Scientist: The target is a gamma-glutamylcyclotransferase family protein from Gammaproteobacteria, possibly one domain of it: MSDRVFVYGTLRRGEVNHHLMSGAEYCGEHVTLPRYRMIHLGAYPGVVEGGNTAIVGEIYRVNGQQFTQLDRLEDYPRLYNRKLIPTPWGSAWIYTYRGVRNGRPVIPGGDWLGQQRPGPFSLY

The starting design is a 76-residue minibinder: SEREARDAEGLAEFKQLFKDAGLTEKYSDEAITRAFEKFVEYLGEENDVLDVLRNSRKTPRARRALITTALVLANQ

This is the structural model for those sequences.
């Protein structure tokens, strides 16, 4: 059996954890319903419910083994929870951040890859 | 109505996404309009399409995600 996952951070193409999507079927790019807020957590983002931002990301179909690996990466259900969201491909899982968000910057466009990124040897 | 005016402005801005992406030879005006209508339906009555487009179109990748979401909806 397979599941769809919506990834918005380090699992996206070109990001540090994308190798965990190896062999998964890439479905396409997607913008969610505008029901969220994206928080900058340093090396990675978190999505929380209760905002009005649409989140930009990618849809993949994963098998059960890959899904277990993603749950482990996200420390589900402790650090991240997950829920189903509607997409044009059908329901897909999004990981929602459960940790401390006080004082964390908001990413107002909902797009982790749309931010200015430090170059090599940059401190910021 | 005000909603009709905002949806009309949204359609114009949605069409501009296709033009800027070089997709107006591949997709007819009718196909783009159909995709927009499906995207509005997907967003539902509680969400304003113009706000979503303006907030979520800041980069080429975000613009492609908007286009892809709408096109896949229209192809169902």
């Amino acid at each position: 059996m397979s599941d769809r996952v919506f990834v918005y951070g380090t699992l996206r193409r070109g990001e540090v954890n994308h190798h965990l999507m190896s062999g998964a079927e890439y479905c396409g790019e997607h913008v969610t319903l505008p029901r969220y807020r994206m928080i900058h957590l340093g090396a990675y983002p978190g999505v929380v419910e209760g905002g009005n931002t649409a989140i930009v990301g990618e849809i993949y179909r994963v098998n059960g083994q890959q899904f277990t690996q993603l749950d482990r990466l996200e420390d589900y259900p402790r650090l991240y929870n997950r829920k189903l969201i509607p997409t044009p491909w059908g329901s897909a899982w999004i990981y929602t951040y459960r940790g401390v968000r006080n004082g964390r910057p908001v990413i107002p466009g909902g797009d982790w890859l749309g931010q200015q990124r430090p170059g090599p040897f940059s401190l910021y | 109505s005000e909603r009709e005016a905002r949806d009309a402005e949204g359609l114009a801005e949605f069409k501009q996404l296709f033009k800027d992406a070089g997709l107006t030879e591949k997709y007819s005006d009718e196909a783009i309009t159909r995709a927009f209508e499906k995207f509005v339906e997907y967003l539902g009555e509680e969400n304003d399409v113009l706000d979503v487009l303006r907030n979520s179109r800041k980069t080429p990748r975000a613009r492609r995600a908007l286009i892809t979401t709408a096109l896949v909806l229209a192809n169902q």

How does it sit?

Colleague: All structures and outcomes here are computed, and none is measured. The binder's fourth helix lies across target residues E29 to V31 and reaches P88 and W89. Its second and third helices and nearby loops meet the target around L33 to R35 and P108 to G114.

Scientist: Binder V72, in helix 4, rests on target P88 and W89. What does V72Y do?

Colleague: It ranks much lower, and no reliable placement emerges. Tyrosine is probably too bulky for the space against those rings.

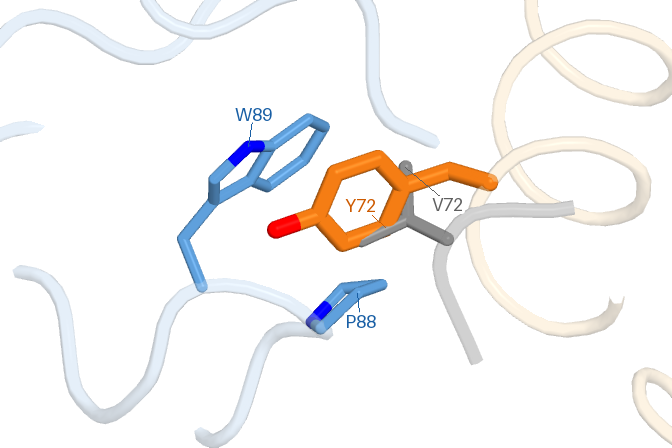
V72Y beside target P88 and W89, with the old side chain gray, the new one orange and target residues blue. These views use one predicted model apiece and draw its polar contacts as dashes; a bond that most other predictions lack is treated as absent in the text.

Scientist: Y42, in helix 2, lies against target H30 and L33 and hydrogen-bonds to H30 and the P86 backbone. And Y42F?

Colleague: That ranks higher and becomes the baseline. Phenylalanine loses the hydrogen bonds but still meets H30 and L33. The ring seems to be what matters, and the hydroxyl may not repay the cost of shedding water.

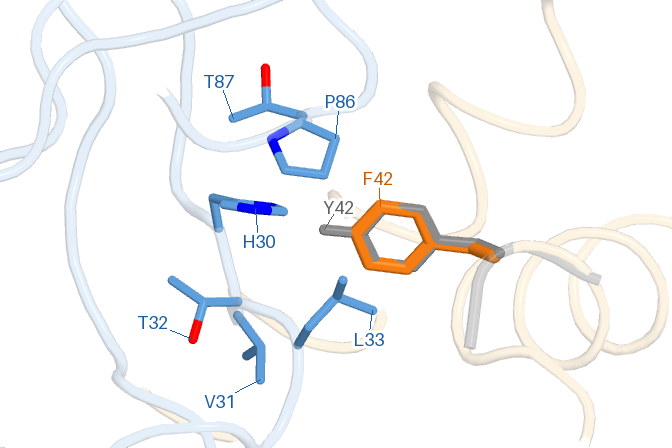
Y42F with target H30, L33 and P86.

Scientist: Q76, at the binder's end, hydrogen-bonds to the backbone of target P88. What about Q76F?

Colleague: The variant ranks lower. Phenylalanine finds no lasting contact, so it apparently gives up a polar anchor for nothing.

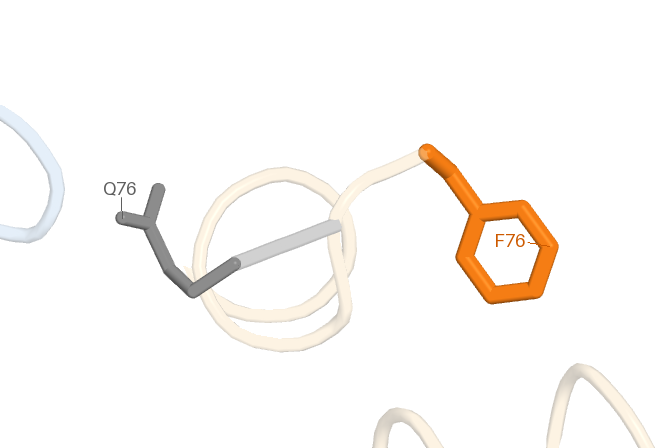
Q76F, with the old binder overlaid on the new pose and no target residue near enough to draw.

Scientist: R61, in helix 4, leans on target L113. How does R61A fare?

Colleague: It ranks much higher and is carried forward. Alanine only grazes target R12, E29 and V56, and binder T59 loses contact with target G114. The arginine sat near R12 in the starting design, so relief from charge repulsion is a plausible reason.

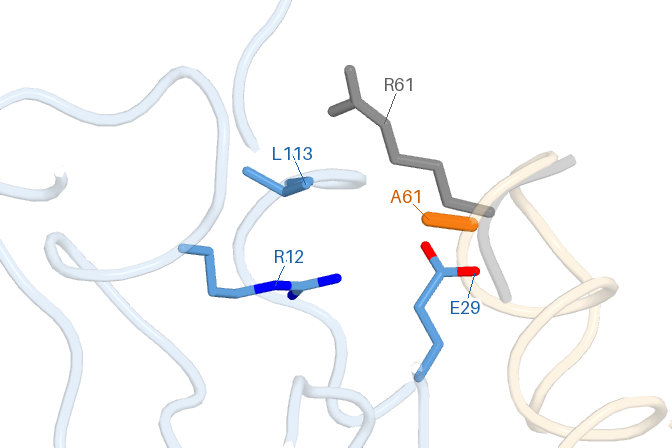
R61A near target R12, E29 and L113.

Scientist: T69, in helix 4, touches target H30 and P88 and hydrogen-bonds to H30 and the V31 backbone. What happens with T69G?

Colleague: It falls far below the baseline, with no dependable pose. Glycine removes the side chain's bonding and packing, and may loosen the helix too.

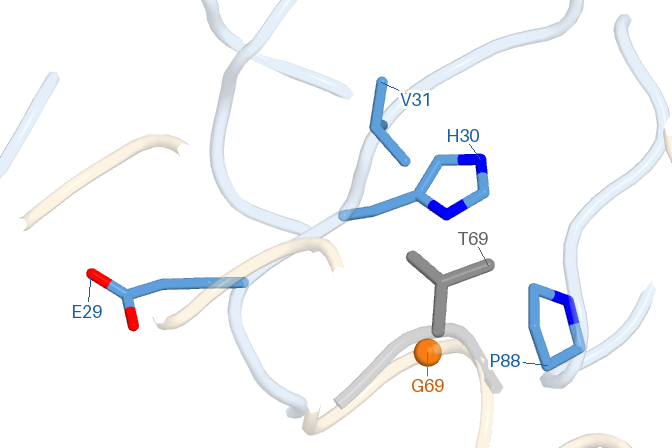
T69G overlaid on the earlier pose, with target H30, V31 and P88.

Scientist: L66, on the same helix, contacts target V31. And L66G?

Colleague: Much lower, and the binder's position is uncertain. Losing hydrophobic cover for V31, helix stability or both could explain it.

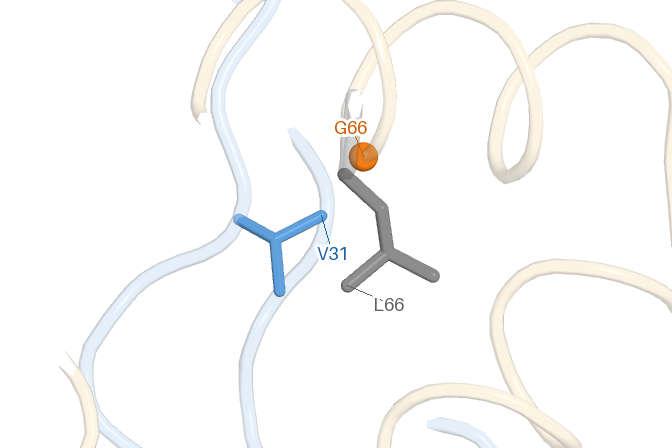
L66G next to target V31.

Scientist: Its neighbor A65 sits against target E29 and H30. What does A65H give?

Colleague: A far lower rank, without a trustworthy complex. The helix probably runs too close to the target strand to admit a ring.

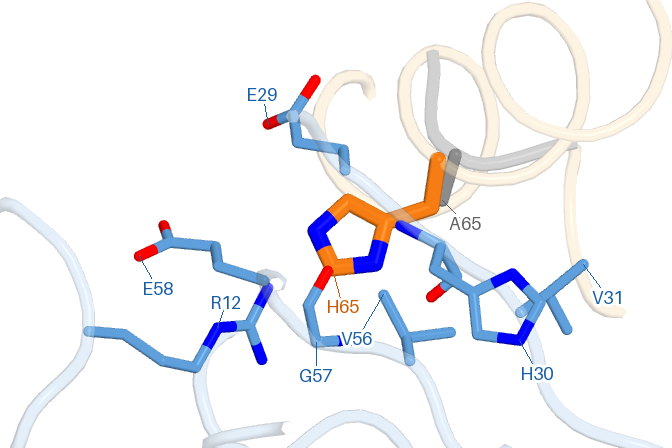
A65H overlaid on the earlier pose, among target E29, H30, V31 and V56.

Scientist: Back at binder F42, which touches target H30 and L33, what about F42H?

Colleague: This change ranks much lower. Histidine keeps L33 but loses H30. Together with the tyrosine result, that suggests the patch prefers a nonpolar six-membered ring.

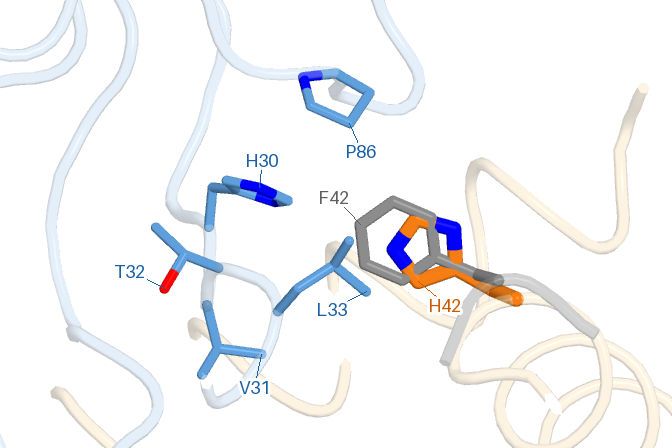
F42H with target H30, L33 and P86.

Scientist: How does A65R do, replacing the alanine against target E29 and H30?

Colleague: It too ranks far lower, and the prediction settles on no clear arrangement. Arginine could in principle pair with E29, but as with histidine, there seems to be no room.

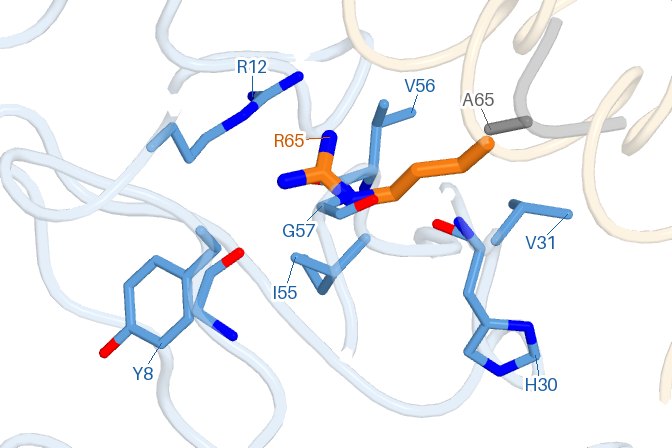
A65R overlaid on the earlier pose, near target R12, H30, V31 and V56.

Scientist: In the baseline, N55 in helix 3 just brushes target G109. What comes of N55F?

Colleague: The rank is much lower. The ring contacts target A54, V56 and G109, while binder A62 loses touch with V56. It may wedge the partners apart, though the contacts alone don't explain so large a drop.

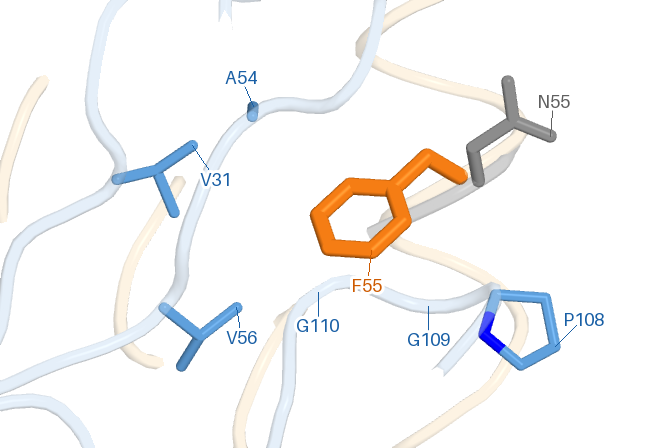
N55F against target A54, V56 and G109.

Scientist: R64, in helix 4, lies along target E29 and forms a salt bridge with it. And R64Q?

Colleague: That ranks far lower and yields no convincing pose. Neutral glutamine cannot make the salt bridge, which likely helps position the helix.

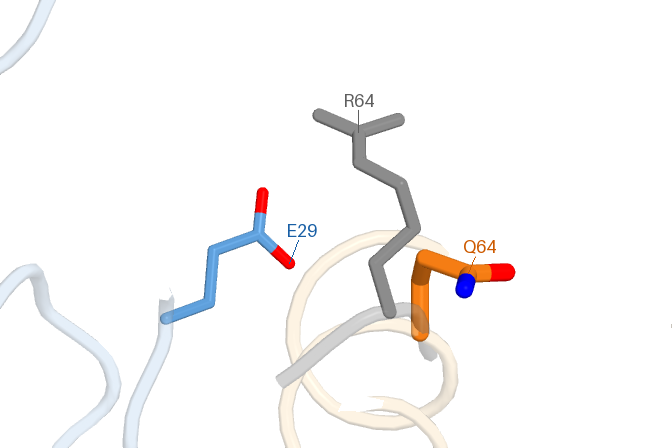
R64Q beside target E29.

Scientist: A turn further on, T68 touches target E29 and W89. What about T68E?

Colleague: Its rank is much lower, with the binding mode unresolved. A longer, negatively charged side chain beside E29 probably brings repulsion.

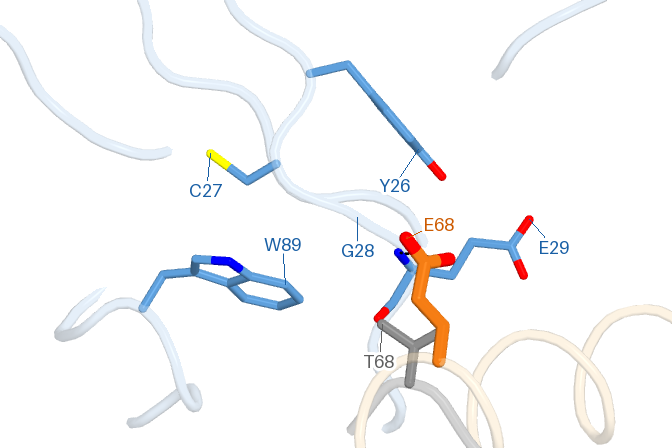
T68E near target E29 and W89.

Scientist: And T68K, with a positive charge replacing that threonine?

Colleague: Lower, though less severely. Lysine still touches E29 and W89, but no salt bridge appears. The site seems to tolerate positive charge better than negative while preferring compact threonine.

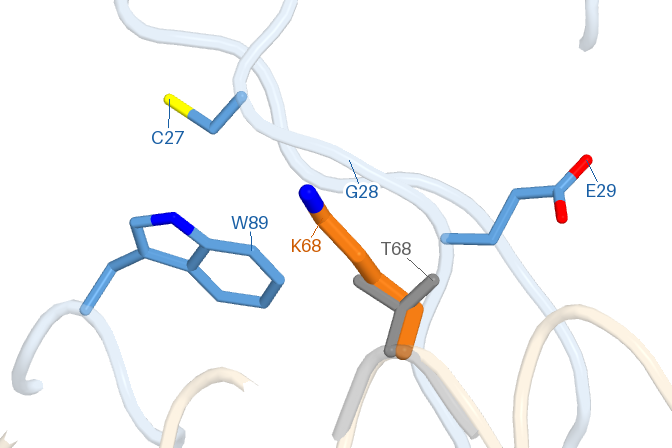
T68K near target E29 and W89.

Scientist: What does T69F do to the threonine that bonds to target H30 and V31?

Colleague: It ranks far lower, and the binder cannot be placed with confidence. Phenylalanine lacks the hydroxyl and is probably too big to fit between H30 and P88.

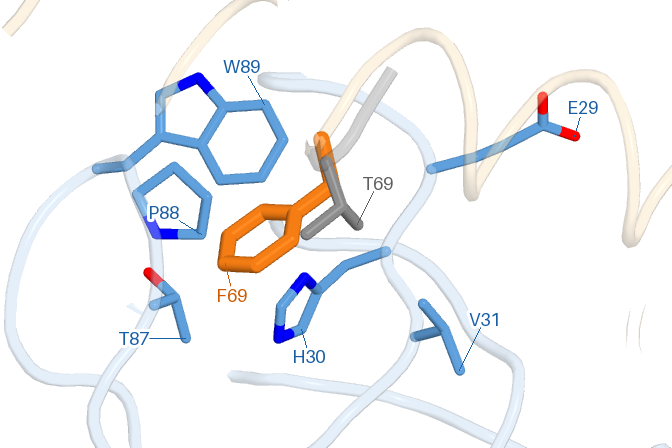
T69F overlaid on the earlier pose, with target H30, V31 and P88.

Scientist: Binder S56, in the loop before helix 4, makes only glancing contact with target V31 and A54. How about S56I?

Colleague: It ranks higher, giving a new baseline. Isoleucine nestles against target V31 and V56, although binder T59 loses its hydrogen bond to target D111. Covering those valines with a hydrophobic side chain likely outweighs the loss.

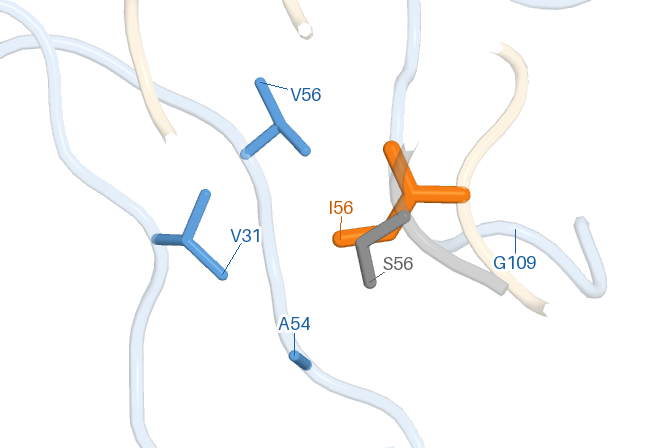
S56I with target V31, A54 and V56.

Scientist: T69 still bonds to target H30 and V31 and touches P88. What about T69N?

Colleague: The variant ranks lower. Asparagine keeps those contacts and adds a bond to the E29 backbone, but the binder shifts. Its F42 moves from target H30 and L33 to P86, T87 and P88, and its N47 leaves target P34. Polarity seems to preserve a pose that glycine and phenylalanine lose, but threonine's shape appears to fit better.

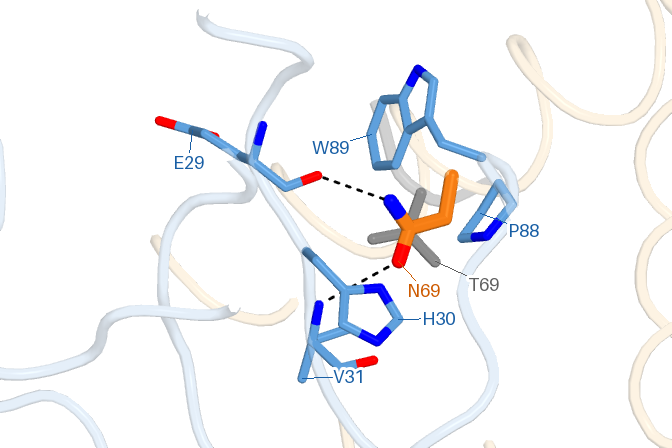
T69N with target E29, H30, V31 and P88.

Scientist: Binder A61 now lightly touches target R12 and E29. And A61S?

Colleague: It ranks below the baseline. Serine hydrogen-bonds to R12, while binder F42 and R57 gain contacts with target P86 and G109, respectively. Those gains don't explain the decline, though serine's weaker preference for helices might.

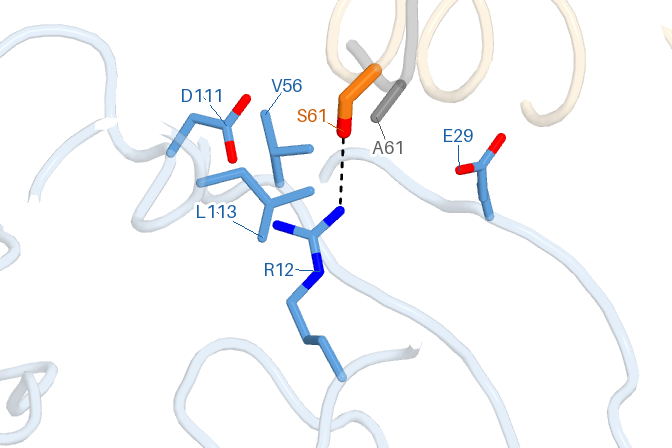
A61S near target R12 and E29.

Scientist: Which design is best overall?

Colleague: The one with Y42F+S56I+R61A, which ranks much higher than the start and has a confidently predicted interface: SEREARDAEGLAEFKQLFKDAGLTEKYSDEAITRAFEKFVEFLGEENDVLDVLRNIRKTPAARRALITTALVLANQ

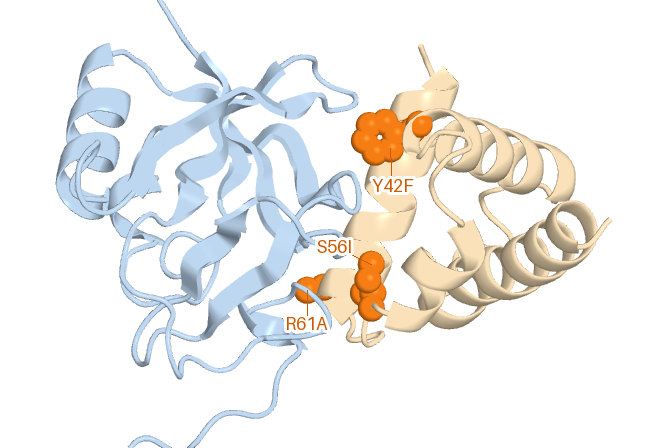
The final complex, with the target pale blue, the binder pale orange and the changed side chains as orange spheres.

Scientist: So what does this target want from a binder?

Colleague: The predictions favor a closely fitted helix across target E29 to V31, P88 and W89. On the binder, that means arginine at 64 to pair with E29, little alanine at 65, leucine at 66, threonine at 68 and 69, and compact valine at 72. Around this core, they favor phenylalanine at 42 against target H30 and L33, isoleucine at 56 over the target's valines, and alanine at 61 near target R12. Polar N55 and Q76 are worth keeping, as they bond to the target backbone in the final model.

They disfavor bulk at 55, 65, 69 and 72, glycine at 66 or 69, an acid beside target E29 and an arginine beside target R12. Extra contacts or hydrogen bonds alone are no assurance of better predicted binding.